# Reading a nanobody interface on the helices of FlgN

A phenylalanine, touched by leucines from two different binder loops, marks this site on the flagellar protein FlgN from a Tissierellia bacterium. The binder is a 126-residue nanobody, numbered sequentially rather than by an antibody scheme. All structures and effects on binding here are computed estimates, untested by experiment.

Target: MEELLRCKLKEANKFKELTQRINELSIKTEHVNVDSLIEERQGIIDNIDKINLTIKEEKSKEDYVETEEIKRINKEISRVFVKAYEIDNQIRKNINNELKTIKKILNHPDANTMFNIKI

Starting nanobody: EVQLQASGGGLVQAGGSLRLSCAASGRISSSNPFAWFRQAPGKEREFVTAIEWSLGFTSYTDSVKGRFTISRDNAKNTVYLEMNSLKPEDTAVYYCATAKKYLTLFNTEEEGYDYWGQGTQVTVSS

Structure prediction before any mutation:
Amino acid sequence: MEELLRCKLKEANKFKELTQRINELSIKTEHVNVDSLIEERQGIIDNIDKINLTIKEEKSKEDYVETEEIKRINKEISRVFVKAYEIDNQIRKNINNELKTIKKILNHPDANTMFNIKI
Amino acid sequence: EVQLQASGGGLVQAGGSLRLSCAASGRISSSNPFAWFRQAPGKEREFVTAIEWSLGFTSYTDSVKGRFTISRDNAKNTVYLEMNSLKPEDTAVYYCATAKKYLTLFNTEEEGYDYWGQGTQVTVSS
């Protein structure tokens, strides 16, 4: 169990760092292709999902005991994900604000706005 | 290619409950976000709730917090929406949506989603 949780913590830290890089790159240049970073982050999520399945299997065993070290590592994992979620929220807010601006331009009732918008 | 089938809508009295289902087919990861949107007559489609299963994140629009619960069954590739304490204002067509390529863990805007279900009608009478 502890080894699985340490692996999960390592993946959680990679997820956070990569989310920070995406935030720094994608916002400043509006149309920068960050596809490789997004794909790498999705791969990290897939790895975490595999670890979570193995953790679930280990927890279902009758002899499973939650030690204080297991509790400590889980708390640290949770802190890392909370931080990563805060960064992800910033990315989402910036993207959605940009989309709202584009929608207002494209969905303006003036027909000239619909056909003459340069974006 | 992903296909989504939303079901479980119907007519219910105010204060009642419904459970919506969204079955996904095709190649989709358990980490892909799922969302429910709804569209009332004469209104724009609006965000209701989203789930990202692998990291355990959920989000709810304020008007449904504490009444609606989103969940996912990875074995069935199905997302659920438990709707309790239903109000006439909840009357809408409910759509499920997902994305295979996503910049954020989930999105509250419909442009964040690539694949959409047909929708299921929910009608709440007073």
């Amino acid at each position: 169990m502890e080894e699985l949780l340490r692996c999960k913590l390592k993946e959680a830290n990679k997820f956070k760092e990569l989310t920070q890089r995406i935030n720094e790159l994608s916002i400043k240049t509006e149309h920068v292709n960050v596809d490789s970073l997004i794909e790498e982050r999705q791969g990290i999520i897939d790895n975490i999902d595999k670890i979570n399945l193995t953790i679930k299997e280990e927890k279902s065993k009758e002899d499973y005991v939650e030690t204080e070290e297991i509790k400590r590592i889980n708390k640290e994992i949770s802190r890392v994900f909370v931080k990563a979620y805060e960064i992800d929220n910033q990315i989402r807010k910036n993207i959605n604000n940009e989309l709202k601006t584009i929608k207002k331009i494209l969905n303006h009732p003036d027909a000239n706005t619909m056909f003459n918008i340069k974006i | 290619e992903v296909q989504l089938q939303a079901s479980g809508g119907g007519l219910v009295q105010a204060g009642g409950s419904l459970r919506l289902s969204c079955a996904a087919s095709g190649r989709i990861s358990s980490s892909n976000p799922f969302a429910w949107f709804r569209q009332a007559p004469g209104k724009e489609r609006e965000f209701v709730t989203a789930i990202e299963w692998s990291l355990g994140f959920t989000s709810y629009t304020d008007s449904v917090k504490g009444r609606f619960t989103i969940s996912r069954d990875n074995a069935k590739n199905t997302v659920y929406l438990e709707m309790n304490s239903l109000k006439p204002e909840d009357t809408a067509v409910y759509y499920c949506a997902t994305a295979k390529k996503y910049l954020t863990l989930f999105n509250t805007e419909e442009e964040g989603y690539d694949y959409w279900g047909q929708g299921t009608q929910v009608t709440v009478s007073s």

That phenylalanine is Phe15. In the starting model, CDR2 lies against it and the target's Ile45, Ile48, Phe81 and Tyr85. CDR3 spreads over Ile38, Phe15, Ile91 and Ile95 and reaches Lys103, while CDR1 hydrogen-bonds to Asp49. Each variant is compared with the parent sequence, the best design up to that point.

## 1. Y102G + L105I

In CDR3, Tyr102 rests against the target's Gln42, while Leu105 contacts Phe15 and Asp88 and hydrogen-bonds to the latter through its backbone. The model suggests that the pair leaves affinity far lower than before. No reliable pose emerges, so the parent stays. Losing the ring or branching the side chain nearer the backbone could each be responsible.

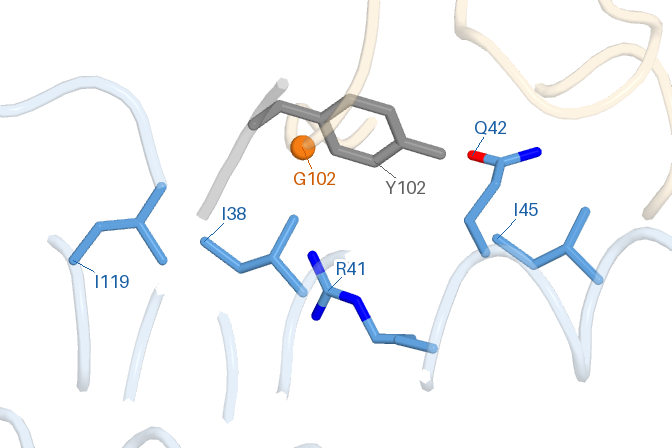
Y102G near the target's Arg41, Gln42 and Ile45, with the old side chain gray, the new one orange and target residues blue. In every panel, a dashed line is a polar contact in that particular model; the description keeps to bonds found in a majority of the models.

## 2. K101L

Lys101 of CDR3 only grazes the target's Asp35 and Gln42. In this binder, K101L is predicted to boost binding, and it enters the parent sequence. The leucine merely brushes Ile38, Arg41 and Gln42, so the contacts do not explain the gain.

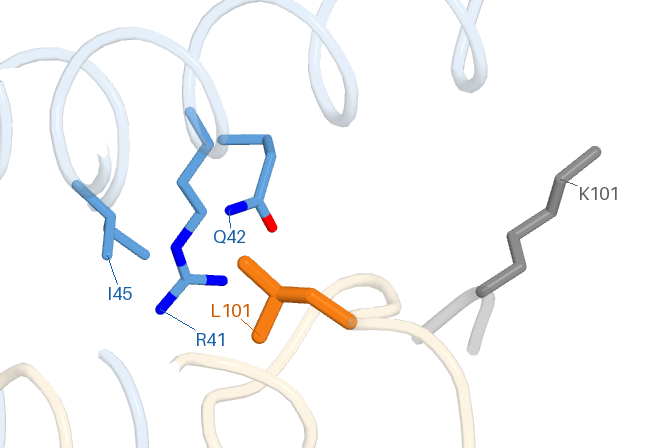
K101L by the target's Arg41, Gln42 and Ile45, with the old binder laid onto the new pose.

## 3. L103N

Leu103 of CDR3 sits against the target's Val34, Ile38 and Ile95, with a backbone hydrogen bond to Arg41. Predicted binding after L103N is reduced, and leucine stays. Asparagine keeps the backbone bond and the isoleucine contacts but loses Val34. A polar amide is probably a poor match for these aliphatic neighbors.

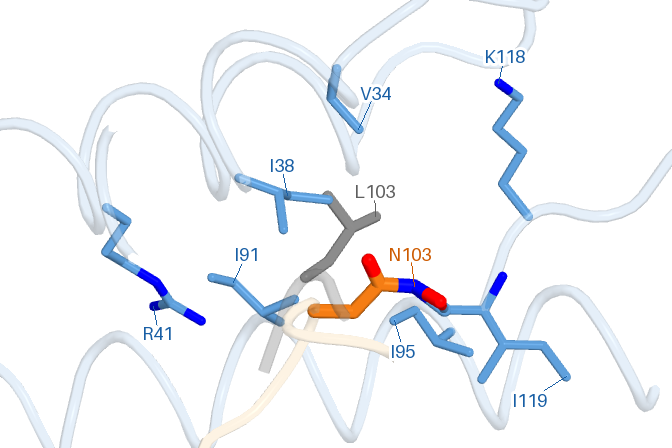
L103N among the target's Val34, Ile38, Arg41 and Ile95.

## 4. L101G + L105E

The binder's Leu101 lightly touches the target's Ile38, Arg41 and Gln42, and Leu105 holds its place at Phe15 and Asp88. The model suggests that these mutations leave affinity much lower, and neither is kept. The variant has no trustworthy pose. A carboxylate beside Phe15 and the acidic Asp88 looks unfavorable, though glycine may also loosen the loop.

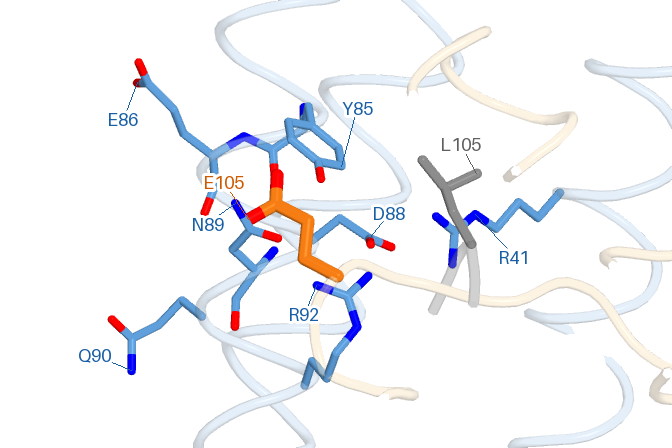
L105E near the target's Tyr85, Asp88 and Arg92, with the variant laid onto the earlier pose.

## 5. L105H + T108Y

Here the leucine at the target's Phe15 changes along with Thr108, a CDR3 residue hydrogen-bonded to the target's Asn96. In this binder, the combination is expected to reduce binding sharply, so the parent is retained. The model cannot place the variant with confidence. Histidine may be too polar or tyrosine too bulky, and their effects cannot be separated.

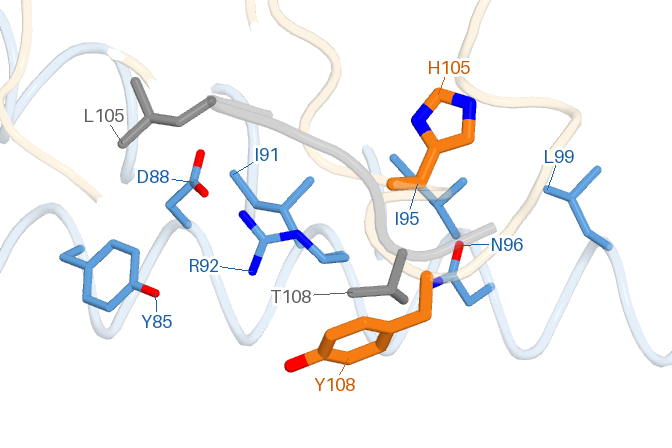
L105H + T108Y near the target's Asp88, Arg92 and Asn96, with the variant laid onto the earlier pose.

## 6. F106L

Phe106 of CDR3 lies against the target's Tyr85 and Arg92, with a backbone hydrogen bond to Arg92. Binding after F106L is improved in the prediction, and the mutation is carried forward.

Leucine keeps only Tyr85, and a few contacts elsewhere go, including binder Thr104's packing against Asp88. However, the backbones of binder Lys100 and Tyr102 now hydrogen-bond to the target's Gln42, and Tyr102 packs against it. The smaller hydrophobe may let the loop settle differently.

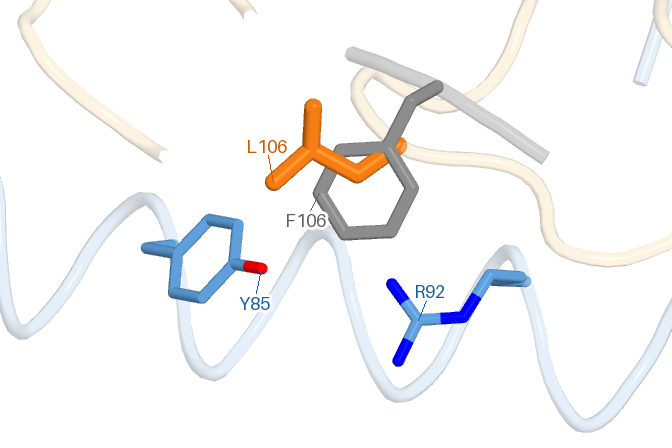
F106L beside the target's Tyr85 and Arg92.

## 7. S54F + L55I + Y102N + N107D

In CDR2, Ser54 hydrogen-bonds to the target's Asp49, and Leu55 nestles among Phe15, Ile45, Ile48 and Phe81. In CDR3, Tyr102 engages Gln42 and Asn107 hydrogen-bonds to Asn96. The model suggests that this set leaves affinity far below the parent's, and it is dropped. With no dependable pose and both loops altered, no single mutation can be blamed.

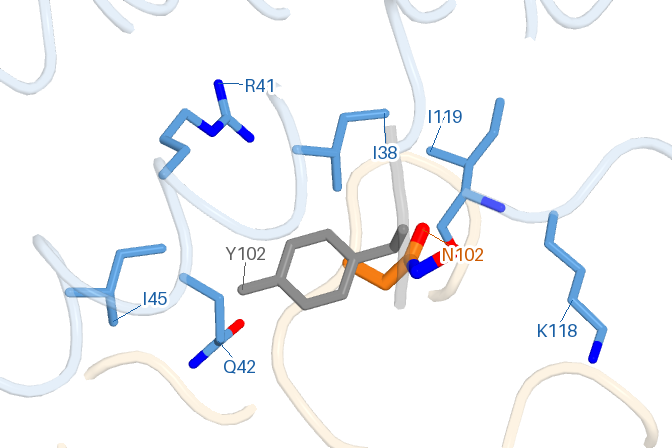
Y102N near the target's Arg41, Gln42 and Ile45.

## 8. Y102I

The binder's Tyr102 meets the target's Gln42 through both packing and a backbone hydrogen bond. In this binder, Y102I reduces computed binding, so tyrosine remains. Isoleucine still touches Gln42, but the backbone bonds to it from positions 100 and 102 disappear, despite some new contacts elsewhere. A beta-branched residue may suit this loop conformation less well than a flat ring.

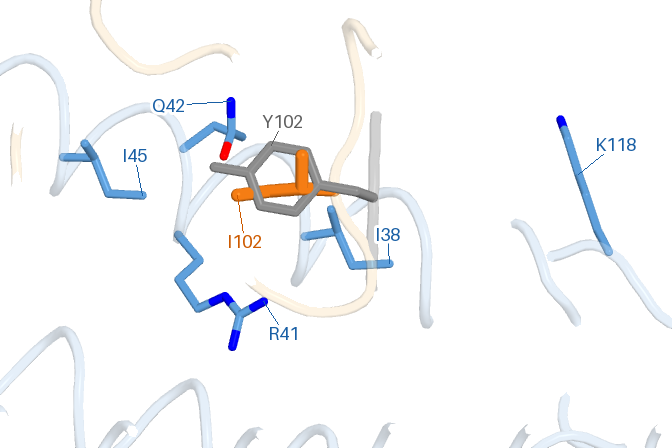
Y102I beside the target's Arg41, Gln42 and Ile45.

## 9. L103S

In the current parent, Leu103 contacts the target's Ile22, Ile38, Ile91, Ile95 and Ile117, and its backbone bonds to Arg41. Predicted binding after L103S is greatly reduced, and the mutation is discarded. Serine only skims Arg41 and Asp88, and the binder's Asn107 and Glu111 lose contacts with Asn96 and Lys103. Together with the milder asparagine result, this suggests that the isoleucine cluster needs both bulk and hydrophobicity.

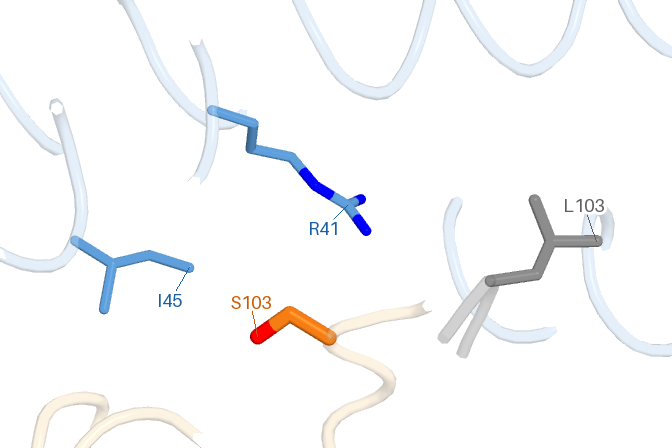
L103S near the target's Arg41 and Ile45, with the old binder laid onto the new pose.

## 10. T58S

Thr58 of CDR2 makes only glancing contact with the target's Tyr85. The model suggests that T58S leaves affinity about where it was, and the parent is unchanged. Serine has no persistent target contact, as befits a peripheral position. The contacts from binder Asn107 to Asn96 and Glu111 to Lys103 lapse here too, apparently at little cost.

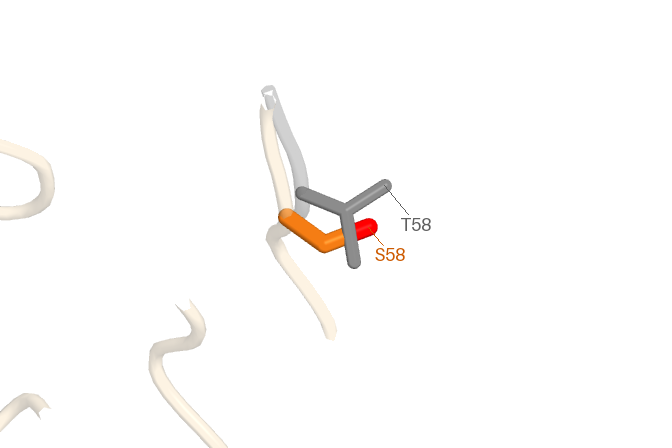
T58S, with no target residue close enough to be drawn.

## 11. S31N + G56D + L101K + T104P

Ser31 of CDR1 touches the target's Ile45 and hydrogen-bonds to Asp46, while Gly56 of CDR2 has no lasting contact. In CDR3, Leu101 lies against Ile38 and Glu39, and Thr104 hydrogen-bonds to Asp88 and contacts Arg92. In this binder, the set is predicted to boost binding, and all four mutations join the parent sequence.

Asn31 keeps serine's contacts and adds a hydrogen bond to the Gln42 backbone, while Asp56 stays free of the target. The restored Lys101 now forms salt bridges with Asp35 and Glu39 and still touches Ile38. Pro104 retains Arg92 but gives up the Asp88 bonds, and Leu103's backbone bond to Arg41 goes too. Charge pairing and a stiffer loop are plausible benefits, but neither is isolated.

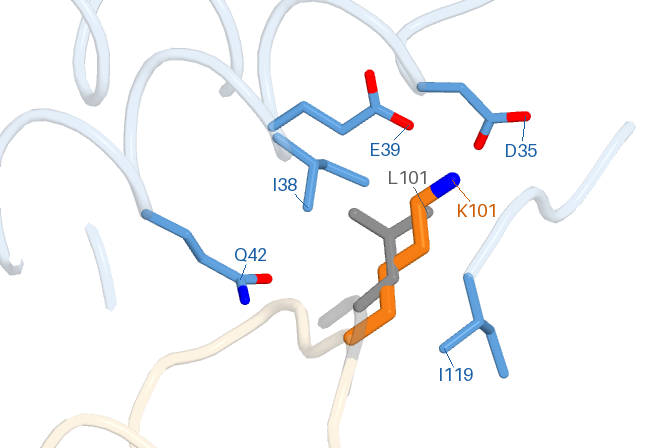
L101K beside the target's Asp35, Ile38 and Glu39.

## 12. N31S + D56G + P104G + L106S

The binder's Asn31 contacts the target's Gln42, Ile45 and Asp46, Asp56 touches nothing consistently, Pro104 meets Arg92, and Leu106 meets Tyr85. Modeled binding after these mutations is much reduced, and the parent stands. No convincing pose is found. Since Ser31 and Gly56 were tolerated earlier, suspicion falls on the flexible glycine at 104 and the small, polar serine at 106.

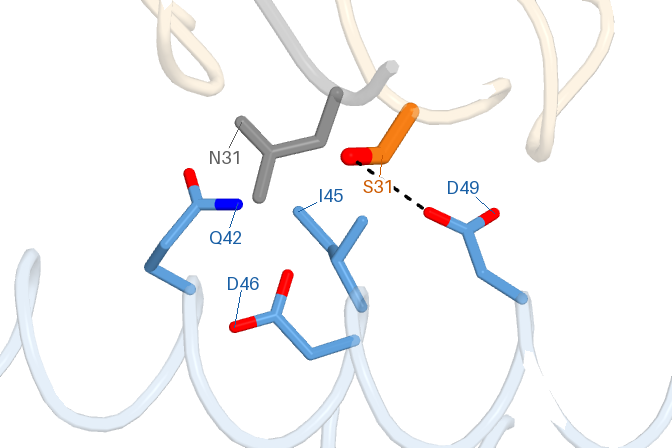
N31S near the target's Gln42, Ile45 and Asp46.

## 13. E52L + Y102F

Glu52 of CDR2 just reaches the target's Ile45, and Tyr102 lies against Gln42 and Ile45, with its backbone bonded to Gln42. The model suggests that the pair leaves affinity higher than before, and both are adopted.

Phe102 preserves tyrosine's contacts, so the hydroxyl appears dispensable. Leu52 still only grazes Ile45. Nearby, binder Ser54 gains packing against Asp49 and a backbone bond to Asn52, while Asn31 loses Gln42 and Ile45. Reduced polarity around Ile45 may help, although the credit cannot be divided.

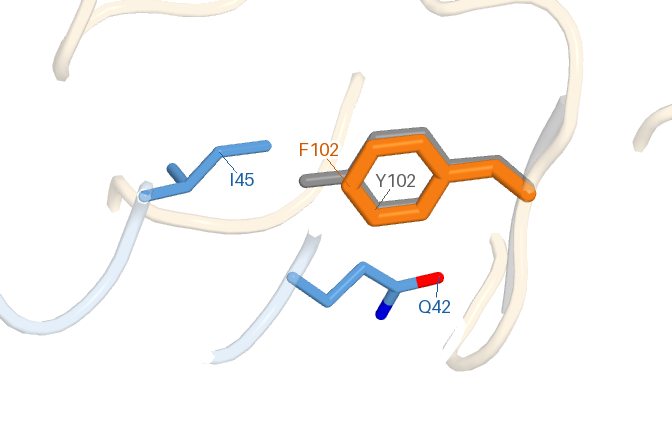
Y102F beside the target's Gln42 and Ile45.

## 14. N31L

Asn31 of CDR1 now hydrogen-bonds only to the target's Asp46. In this binder, N31L is predicted to reduce binding severely, so asparagine stays. The variant yields no credible pose. Serine and asparagine can both donate a hydrogen bond to that carboxylate, whereas leucine would probably crowd it with nothing to offer in return.

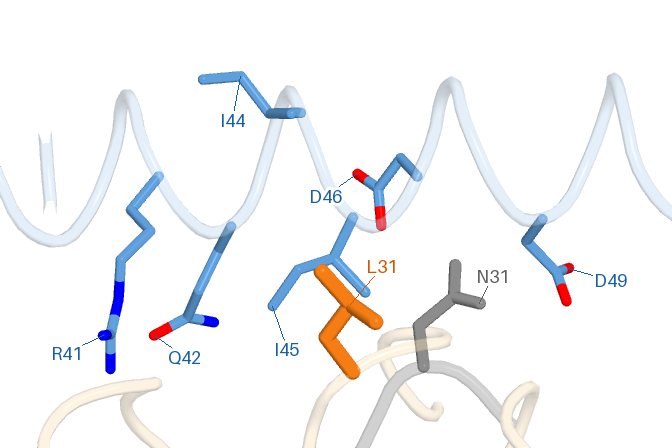
N31L near the target's Ile45, Asp46 and Asp49, with the variant laid onto the earlier pose.

## 15. L106E

Leu106 of CDR3 rests on the target's Tyr85. Predicted binding after L106E is greatly reduced, and leucine is kept. The nanobody adopts a different pose, in which the glutamate forms a salt bridge with the target's Lys93. That pairing evidently fails to compensate, probably because the original arrangement depends on a nonpolar partner for Tyr85.

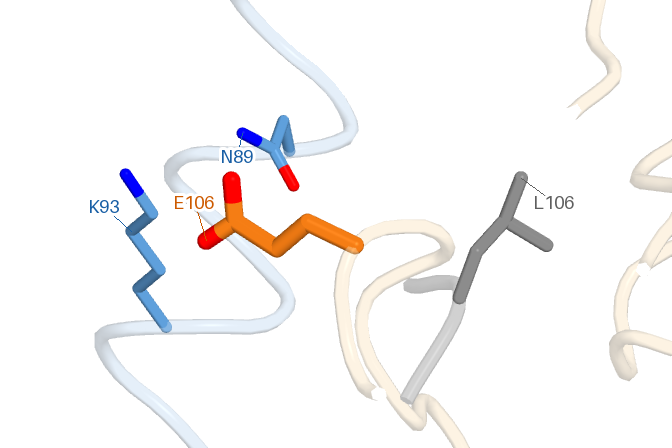
L106E near the target's Asn89 and Lys93, with the old binder laid onto the new pose.

## What this target wants

The best design is variant 13, which differs from the start by S31N + E52L + G56D + Y102F + T104P + F106L. It has a confidently modeled interface and is predicted to bind far better than the starting nanobody.

Final nanobody: EVQLQASGGGLVQAGGSLRLSCAASGRISSNNPFAWFRQAPGKEREFVTAILWSLDFTSYTDSVKGRFTISRDNAKNTVYLEMNSLKPEDTAVYYCATAKKFLPLLNTEEEGYDYWGQGTQVTVSS

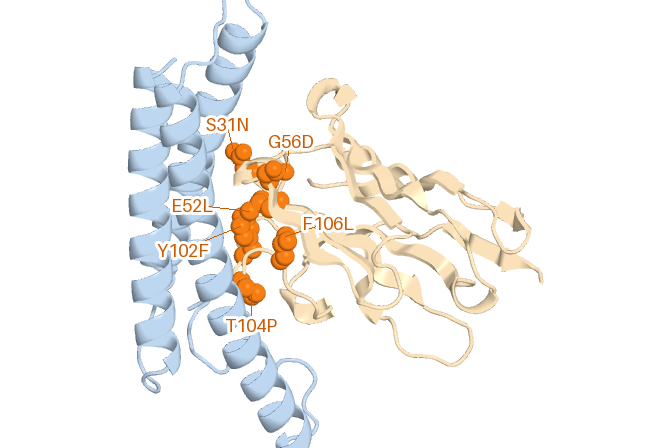
The final complex, with the target pale blue, the binder pale orange and side chains that differ from the start as orange spheres.

The predictions favor a hydrophobic center. Binder Leu103 fits among the target's Ile22, Ile38, Ile91 and Ile95, and Leu106 suits Tyr85 better than phenylalanine does. Leu55 and Leu105 share Phe15 and seem worth preserving, although neither was mutated alone. Position 102 prefers an aromatic ring against Gln42 and Ile45, and the unchanged Phe57 covers Phe81 and Tyr85.

Around the rim, the models favor small hydrogen-bond donors at binder positions 30, 31 and 54, facing the target's Asp46 and Asp49. Lys101 pairs with Asp35 and Glu39, though leucine also serves there, and proline is accommodated at 104. They argue against polar residues at 103, an acid at 106, isoleucine at 102 and leucine at 31, and more tentatively against glycines within the contacting stretch of CDR3.